# Shaping an antibody Fv against an EexN family lipoprotein

Target, an EexN family lipoprotein from Enterobacteriaceae (possibly one domain of it): MKSLKYILMGITVLTAAACNAEPEVKTAEWYMQHHDEVLAKYKECKAAQDNSYGGTGYSDDCKNVLKASNQIKDPDFIKALNKVRLEYAKEILNK

Starting Fv: VH: EVQLVESGGGLVKPGGSLKLSCAASGFTFSSYPMSWVRQSPEKRLEWVAEVSPDGSSTYYPDTLTGRFTISRDNAKNTLYLEMTSLRSEDTAMYYCASVLRLNTYWGQGTLVTVSA VL: DIVMTQSPSSLAVSVGEKVTMSCRSSQSLLDPNNGKYSLAWFQQKPGQSPKMLIYWAKYRNSGVPDRFTGSGSGTDFTLTISSVQAEDLAVYYCKQSLDNATFGGGTKLEIK

This is the structural model for those sequences.
Amino acid sequence: MKSLKYILMGITVLTAAACNAEPEVKTAEWYMQHHDEVLAKYKECKAAQDNSYGGTGYSDDCKNVLKASNQIKDPDFIKALNKVRLEYAKEILNK
Amino acid sequence: EVQLVESGGGLVKPGGSLKLSCAASGFTFSSYPMSWVRQSPEKRLEWVAEVSPDGSSTYYPDTLTGRFTISRDNAKNTLYLEMTSLRSEDTAMYYCASVLRLNTYWGQGTLVTVSA
Amino acid sequence: DIVMTQSPSSLAVSVGEKVTMSCRSSQSLLDPNNGKYSLAWFQQKPGQSPKMLIYWAKYRNSGVPDRFTGSGSGTDFTLTISSVQAEDLAVYYCKQSLDNATFGGGTKLEIK
């Protein structure tokens, strides 16, 4: 699907290979439109946050993932996220 | 058993420098961020610095600027705090601290005294 | 930054009495990422480093006796010791870790 969309959408590659690359910096706004990326990274980012003694000592990428996780209103996403949240909580509390 | 053992404290004159060490054992050191916390003679606690698990990122409270540098050597399981331009208000017990799966661990501390 | 205010600064009680101490934050400590309050209580006995009693406002750390109870929400939090024991002589601190961790000034508990 990714390569087919790349060809069929008529994206004009003006000889710059970077036109097909993911952005170097993924913003919270970018994550708002990439729900599967948020779900995939949630546990590692939440663990990074929870392991931070200072509360802010984790990556900007994870800050953006967690910010987006709270702003996405799609019901299917919220249901999937709550499942991931329960899995994470079980891992943390189940010694 | 998680153990954190600080060293390198002592008496230093204002404007001086000191480098603290914290030897860590009992957990996979390279998998967790590490912090320094200090306690003044008046018993006030202050978070001072944090470093990411791989050592690539450092974090400081907004009120501390440029004088302290946190670092780590994962091959030696050792955390460092380099302090420069020391002032009398930096006099404190300095603790190495970590959070592992919601549990907070502290060392026994090393005393830094900044006095003319 | 988030200011943490503890009260009282000190108190003295007899063994067996109930103790309640307060921690107030200058803004909500709700972590929107998990719905928990980023508030911990620490105990520091004389000559010792602090030890965590309570995390996420109300969850007891492993090995902490049932007489210690954390409660509260939003900006107002309470640590309760239901029946004080002699070994509870300590200074108790609250700490927020929502943003650039800060501590309360402490509550010194003395045993009469």
């Amino acid at each position: 699907m990714k390569s087919l969309k790349y060809i069929l959408m008529g994206i004009t590659v003006l000889t710059a290979a970077a036109c097909n690359a993911e952005p170097e910096v993924k913003t919270a706004e970018w994550y708002m439109q990439h729900h599967d990326e948020v779900l995939a990274k949630y546990k590692e980012c939440k663990a990074a946050q929870d392991n931070s003694y200072g509360g802010t000592g984790y990556s900007d990428d994870c800050k953006n993932v967690l910010k987006a996780s709270n702003q996405i209103k799609d019901p299917d996403f919220i249901k999937a996220l709550n499942k991931v949240r329960l899995e994470y909580a079980k891992e943390i509390l189940n010694k | 058993e998680v153990q954190l053992v600080e060293s390198g404290g002592g008496l230093v004159k204002p404007g001086g420098s000191l480098k603290l060490s914290c030897a860590a054992s009992g957990f996979t050191f390279s998998s967790y961020p590490m912090s320094w916390v200090r306690q003044s003679p008046e018993k006030r606690l202050e978070w001072v610095a944090e470093v990411s698990p791989d050592g690539s990122s450092t974090y400081y409270p907004d009120t501390l600027t440029g004088r302290f540098t946190i670092s780590r050597d994962n091959a030696k399981n050792t955390l460092y705090l380099e302090m420069t331009s020391l002032r009398s208000e930096d006099t404190a017990m300095y603790y190495c601290a970590s959070v592992l799966r919601l549990n907070t661990y502290w060392g026994q501390g090393t005393l830094v005294t900044v006095s003319a | 930054d988030i200011v943490m205010t503890q009260s009282p600064s000190s108190l003295a009680v007899s063994v067996g009495e109930k103790v309640t101490m307060s921690c107030r934050s200058s803004q909500s400590l709700l972590d929107p990422n998990n719905g928990k309050y980023s508030l911990a209580w620490f105990q520091q006995k004389p000559g010792q480093s602090p030890k965590m009693l309570i995390y996420w406002a109300k969850y007891r750390n492993s090995g902490v006796p049932d007489r210690f109870t954390g409660s509260g929400s939003g900006t107002d939090f309470t640590l309760t010791i239901s029946s004080v024991q002699a070994e509870d002589l300590a200074v108790y601190y609250c700490k927020q870790s929502l943003d650039n961790a800060t501590f309360g000034g402490g509550t010194k508990l003395e045993i009469k």

Numbering is sequential along each chain. Antibody residues are marked VH or VL, and unmarked residues belong to the target.

The site centers on a loop, Ser52 to Tyr58, whose Tyr53 nestles between VH and VL. Flanking helices contribute Lys46, Asp50, Asn51, Asn70 and Ile92, among others. All structures and binding outcomes here come from computation, not experiment. Each mutant is compared with the parent, the best design so far.

## VH Leu100→Gln

Problem: This CDR-H3 leucine only grazes Asn51. What does a polar amide do here?

Solution: The change is predicted to be advantageous, and the mutant becomes the parent. Glutamine also just brushes Asn51, so the contacts do not explain the gain.

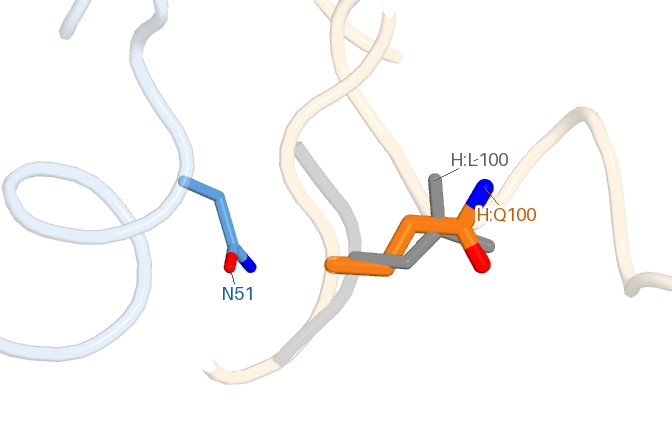
VH Leu100→Gln beside Asn51, with the old side chain gray, the new one orange and the target blue. In every panel, a dashed line is a polar contact in that particular model; the text goes by what most predictions agree on, which may be fewer bonds.

## VL Asn100→Ser

Problem: In CDR-L3, this asparagine hydrogen-bonds to Thr56 and pairs backbones with Gly54. Will a shorter side chain serve?

Solution: Serine is predicted to be tolerated, with no clear gain, so the parent stays. The Thr56 bond goes, the Gly54 bond remains, and VH Tyr59 picks up Tyr58. The backbone bond probably matters more than the side chain.

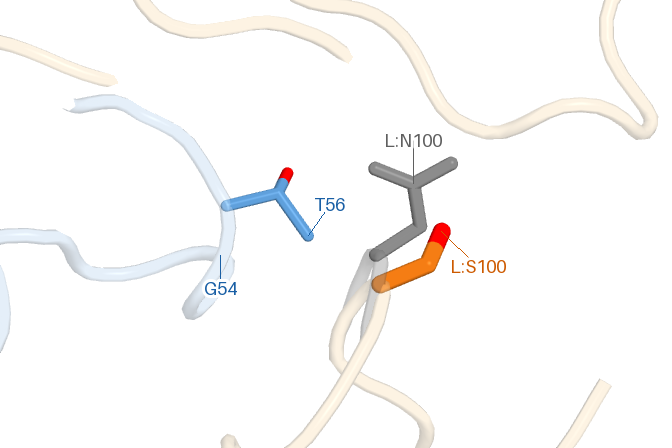
VL Asn100→Ser with Gly54 and Thr56.

## VH Arg101→Asn

Problem: This CDR-H3 arginine lies against Lys95, and its backbone bonds to Asn51. What if it becomes small and neutral?

Solution: The change is predicted to be tolerated but is not kept. Asparagine retains the backbone bond and loses Lys95, suggesting that arginine gains little from lying beside another positive charge.

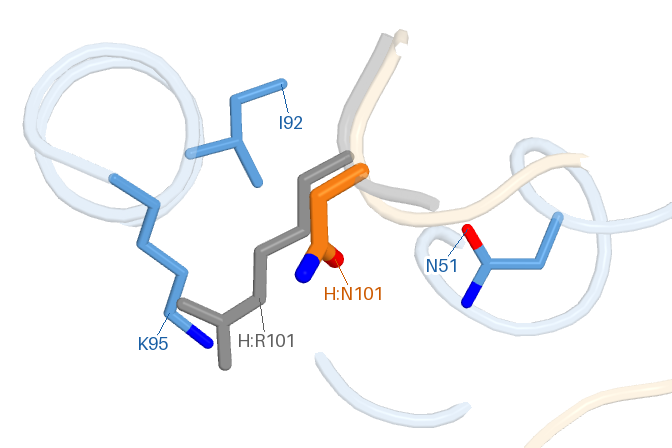
VH Arg101→Asn with Asn51, Ile92 and Lys95.

## VL Asn33→Ile

Problem: This CDR-L1 asparagine touches Leu66 and bonds through its backbone to Arg85. Does a hydrophobic replacement suit it?

Solution: Isoleucine is predicted to be damaging and is dropped. Both contacts persist, leaving the cause unclear. A branched hydrocarbon may sit poorly among the polar groups nearby.

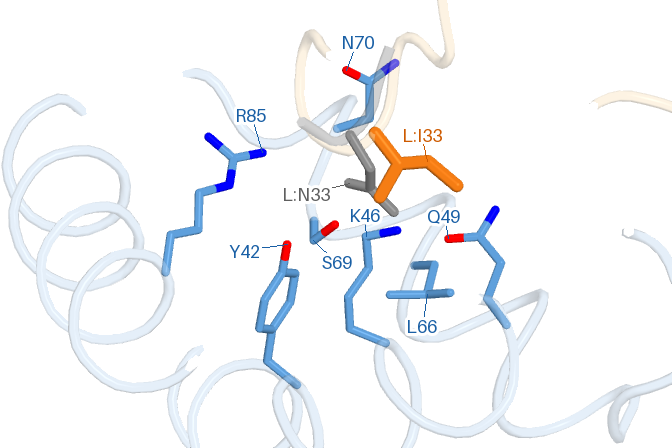
VL Asn33→Ile with Lys46, Gln49, Leu66, Asn70 and Arg85.

## VH Pro33→Val

Problem: This CDR-H1 proline rests on Asn51. Can similarly sized valine stand in?

Solution: The prediction is that valine is severely damaging, and the parent stays. No reliable bound structure emerges, so new contacts cannot be read. Proline's ring may hold the loop in shape against Asn51.

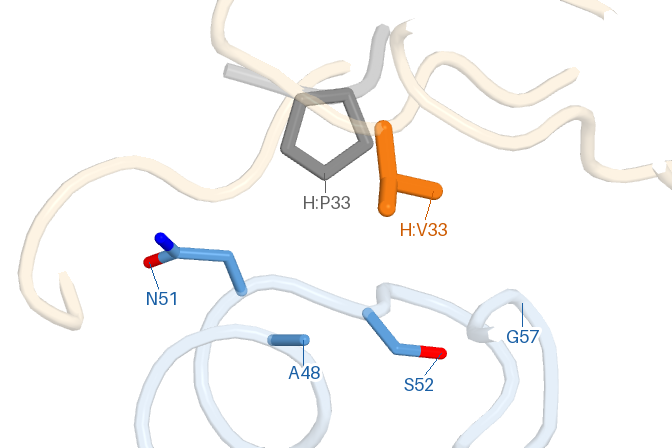
VH Pro33→Val with Asn51 and Ser52.

## VH Val99→Tyr

Problem: This CDR-H3 valine touches both Asn51 and Tyr53. What follows from adding an aromatic ring?

Solution: Tyrosine is predicted to be severely damaging and is discarded. The complex cannot be modelled with confidence, perhaps because the space beside Tyr53 closely matches valine's shape.

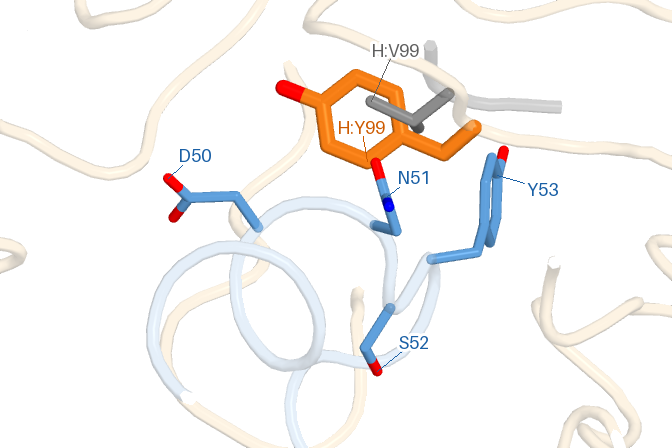
VH Val99→Tyr with Asn51 and Tyr53.

## VH Arg101→Leu

Problem: The arginine still contacts Lys95 and, through its backbone, Asn51. How does a hydrophobic side chain compare?

Solution: Leucine is predicted to be advantageous, giving a new parent. It keeps the Asn51 bond and packs against Ala47 and Ile92. VH Leu102 trades Ile92 for packing and a backbone bond with Asp50, while VL Trp56 reaches Ile92. Covering this nonpolar patch probably supplies the gain.

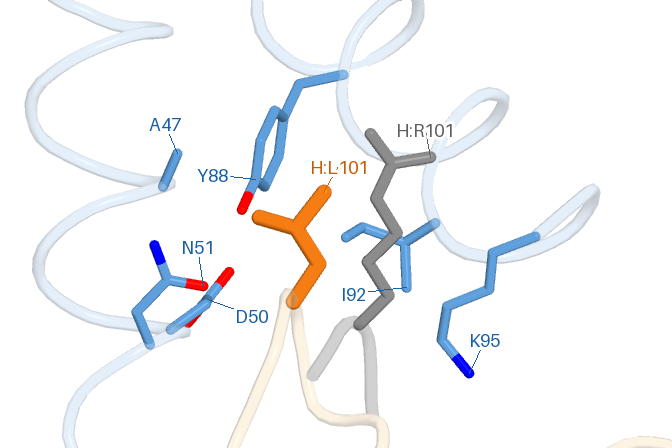
VH Arg101→Leu with Ala47, Asp50, Asn51, Ile92 and Lys95.

## VH Leu101→Asp

Problem: The leucine covers Ala47 and Ile92 and bonds to Asn51 through its backbone. With Lys95 nearby, what does a negative charge offer?

Solution: Aspartate is predicted to be strongly damaging, so leucine stays. A salt bridge to Lys95 forms and Ile92 remains in contact, but Ala47 is released and VH Leu102 loses its Asp50 bond. The ion pair apparently cannot repay the cost of putting charge on a nonpolar surface.

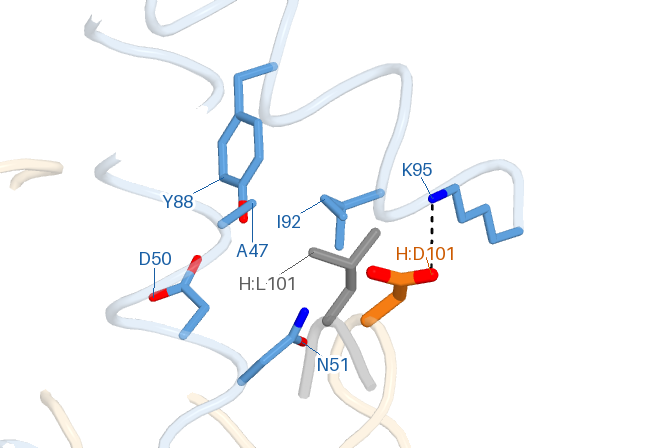
VH Leu101→Asp with Ala47, Ile92 and Lys95.

## VH Tyr59→Asp

Problem: This CDR-H2 tyrosine lies on Gly57. Can a small acid take over?

Solution: The parent is retained, as this change is predicted to be strongly damaging. Aspartate bonds to Thr56 but gives up the Gly57 packing. Although VH Glu50 gains contacts, VL Asp31 now sits near the like-charged Asp50. A broad ring likely covers glycine's exposed backbone better.

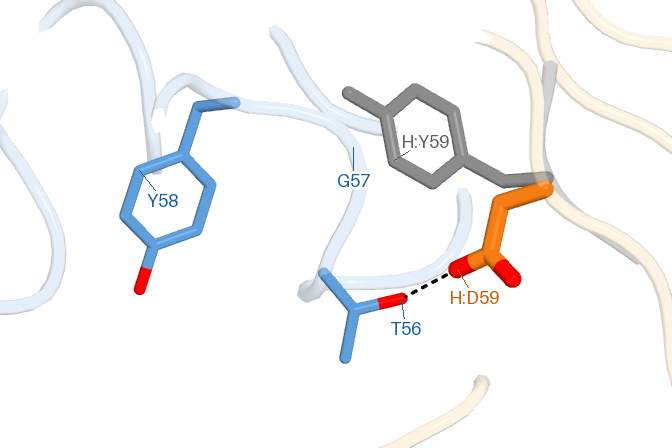
VH Tyr59→Asp with Thr56, Gly57 and Tyr58.

## VL Asn33→Asp

Problem: In the current parent, this asparagine touches Lys46 and Leu66, hydrogen-bonds to Gln49 and Asn70, and makes backbone bonds to Tyr42 and Arg85. How does its charged counterpart fare?

Solution: Aspartate is predicted to be damaging and is not adopted. It gains a salt bridge to Lys46 but loses the Gln49 bond. Like isoleucine, it lacks the amide's ability to both donate and accept hydrogen bonds, which may explain both results.

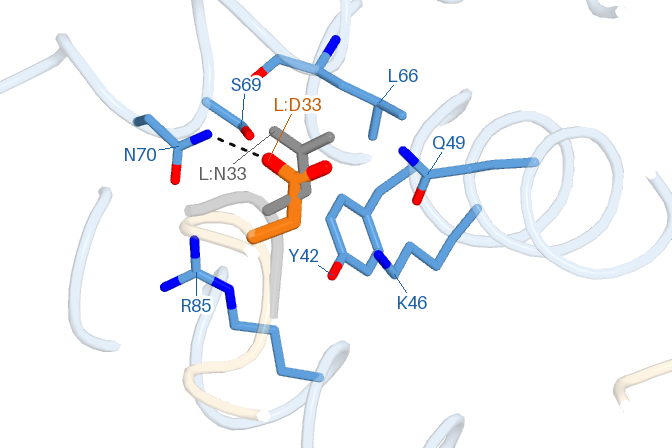
VL Asn33→Asp with Lys46, Gln49 and Asn70.

## VH Tyr32→His

Problem: This CDR-H1 tyrosine presses against Asn51. Is a smaller ring enough?

Solution: Histidine is predicted to be very damaging, leaving the parent in place. It scarcely reaches Asn51, VH Leu101 loses Ala47, and VH Leu102 loses its Asp50 bond. The larger ring may brace the target against CDR-H3.

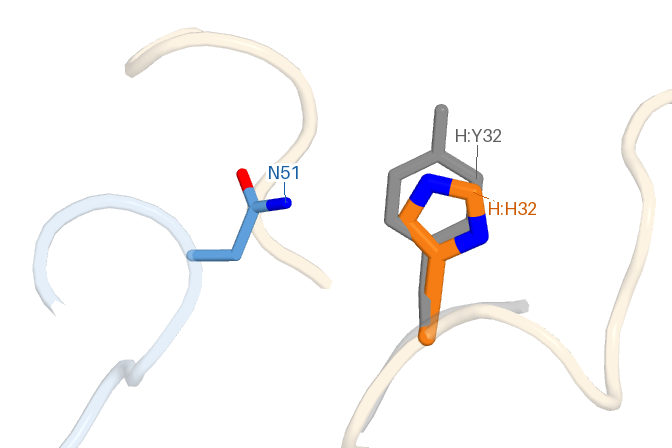
VH Tyr32→His beside Asn51.

## VH Val99→His

Problem: Valine still meets Asn51 and Tyr53. What about a ring smaller than tyrosine's?

Solution: This change is also predicted to be severely damaging and is set aside. Again there is no trustworthy bound structure. Histidine is still larger than valine, consistent with a tight space.

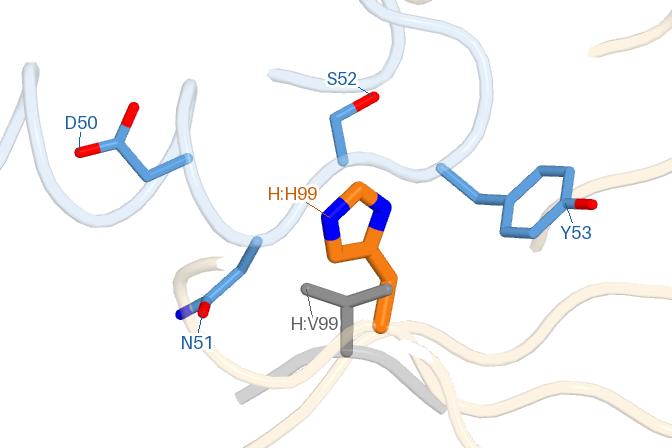
VH Val99→His with Asn51 and Tyr53.

## VL Lys36→Leu

Problem: This CDR-L1 lysine makes no lasting contact with the target. Does replacing it matter?

Solution: The mutant becomes the parent, since leucine is predicted to be advantageous. It makes no lasting contact either, but VL Asp31 gains a hydrogen bond to Gln49 and VH Glu50 packs against Tyr53. The effect seems indirect, perhaps through loop shape or the removal of positive charge.

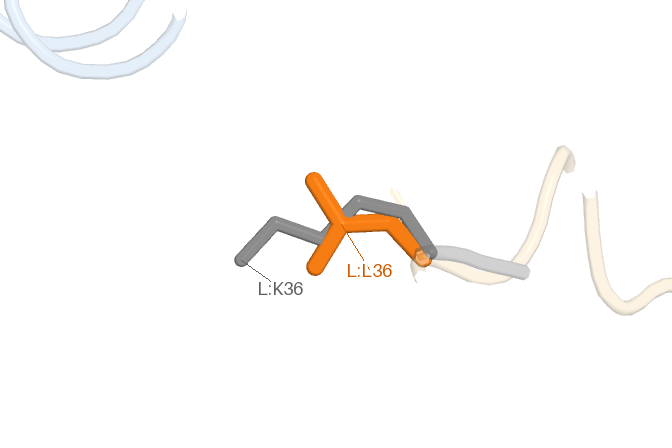
VL Lys36→Leu, with no target residue close enough to be drawn.

## VL Pro32→Ser

Problem: This CDR-L1 proline sits against Asn70. What happens with a flexible residue that can hydrogen-bond?

Solution: Serine is predicted to be strongly damaging and is rejected. It bonds to Asn70 and, through its backbone, to Arg85. However, VL Asp31 and VL Asn33 both lose Gln49, and VL Tyr55 loses Leu93. Proline probably holds its neighbors in position.

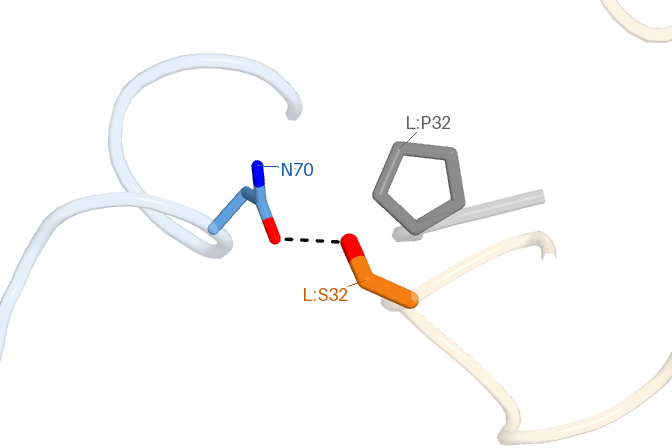
VL Pro32→Ser beside Asn70.

## VH Leu101→Asn

Problem: Leucine now touches Ala47, Ile92 and Lys95, alongside its backbone bond to Asn51. Asparagine earlier matched arginine here, so how does it compare with leucine?

Solution: Against this parent, asparagine is predicted to be strongly damaging, and leucine remains. Only the Asn51 bond survives at this position. VH Leu102 also loses its Asp50 bond, and VH Glu50 and VH Thr104 lose packing on Tyr53. Asparagine presumably matched arginine because neither covers the nonpolar patch.

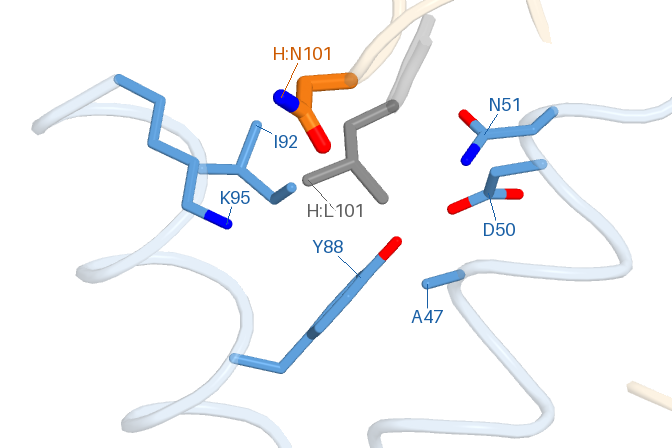
VH Leu101→Asn with Ala47, Asn51, Ile92 and Lys95.

## VH Val99→Pro

Problem: Can a residue close to valine in size take its place against Asn51 and Tyr53?

Solution: Proline is predicted to be severely damaging and is not kept. No dependable complex results. Bulk alone cannot explain all three replacements, so valine's branched shape and ordinary backbone may both matter.

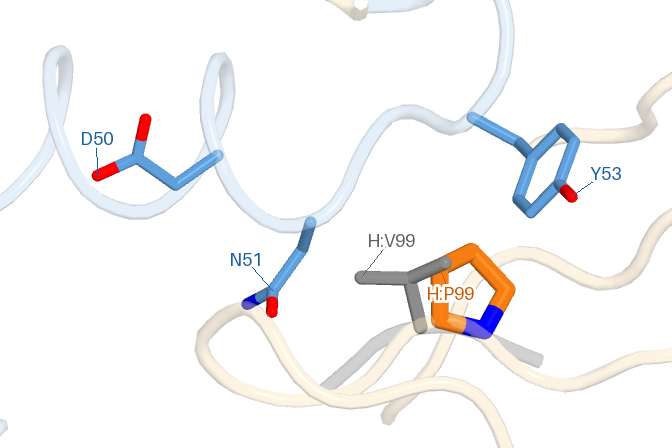
VH Val99→Pro with Asp50, Asn51 and Tyr53.

## The best design

The best design carries VH Leu100→Gln + VH Arg101→Leu + VL Lys36→Leu. Together these changes are predicted to be highly advantageous over the start, and the interface is modelled with confidence.

Final Fv: VH: EVQLVESGGGLVKPGGSLKLSCAASGFTFSSYPMSWVRQSPEKRLEWVAEVSPDGSSTYYPDTLTGRFTISRDNAKNTLYLEMTSLRSEDTAMYYCASVQLLNTYWGQGTLVTVSA VL: DIVMTQSPSSLAVSVGEKVTMSCRSSQSLLDPNNGLYSLAWFQQKPGQSPKMLIYWAKYRNSGVPDRFTGSGSGTDFTLTISSVQAEDLAVYYCKQSLDNATFGGGTKLEIK

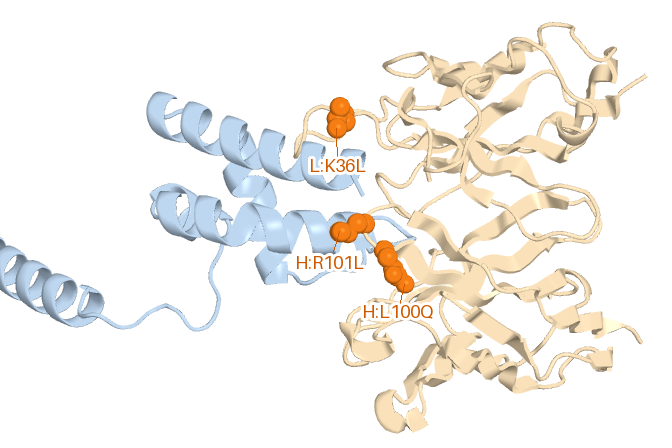
The whole final complex, with the target pale blue, the Fv pale orange and the side chains that differ from the start as orange spheres.

## What this target wants

The predictions favor a snug pocket for Tyr53, with valine at VH 99 and no ring there. Other residues around this loop, including VH Trp47, VH Glu50, VL Lys95 and VL Phe103, make contacts but remain untested. VH Tyr32 and VH Pro33 are preferred against Asn51, and VH Tyr59 over Gly57. At VL 100, the backbone bond to Gly54 appears more important than the side chain.

On the helices, the models favor hydrophobic leucine at VH 101 for Ala47 and Ile92, rigid proline at VL 32, and a neutral amide at VL 33 for Gln49 and Asn70. Glutamine at VH 100 and leucine at VL 36 are favored despite little or no direct contact.

The predictions argue against replacing either proline, shrinking either of those tyrosines, or introducing aspartate at VH 59, VH 101 or VL 33, even where it gains a hydrogen bond or salt bridge.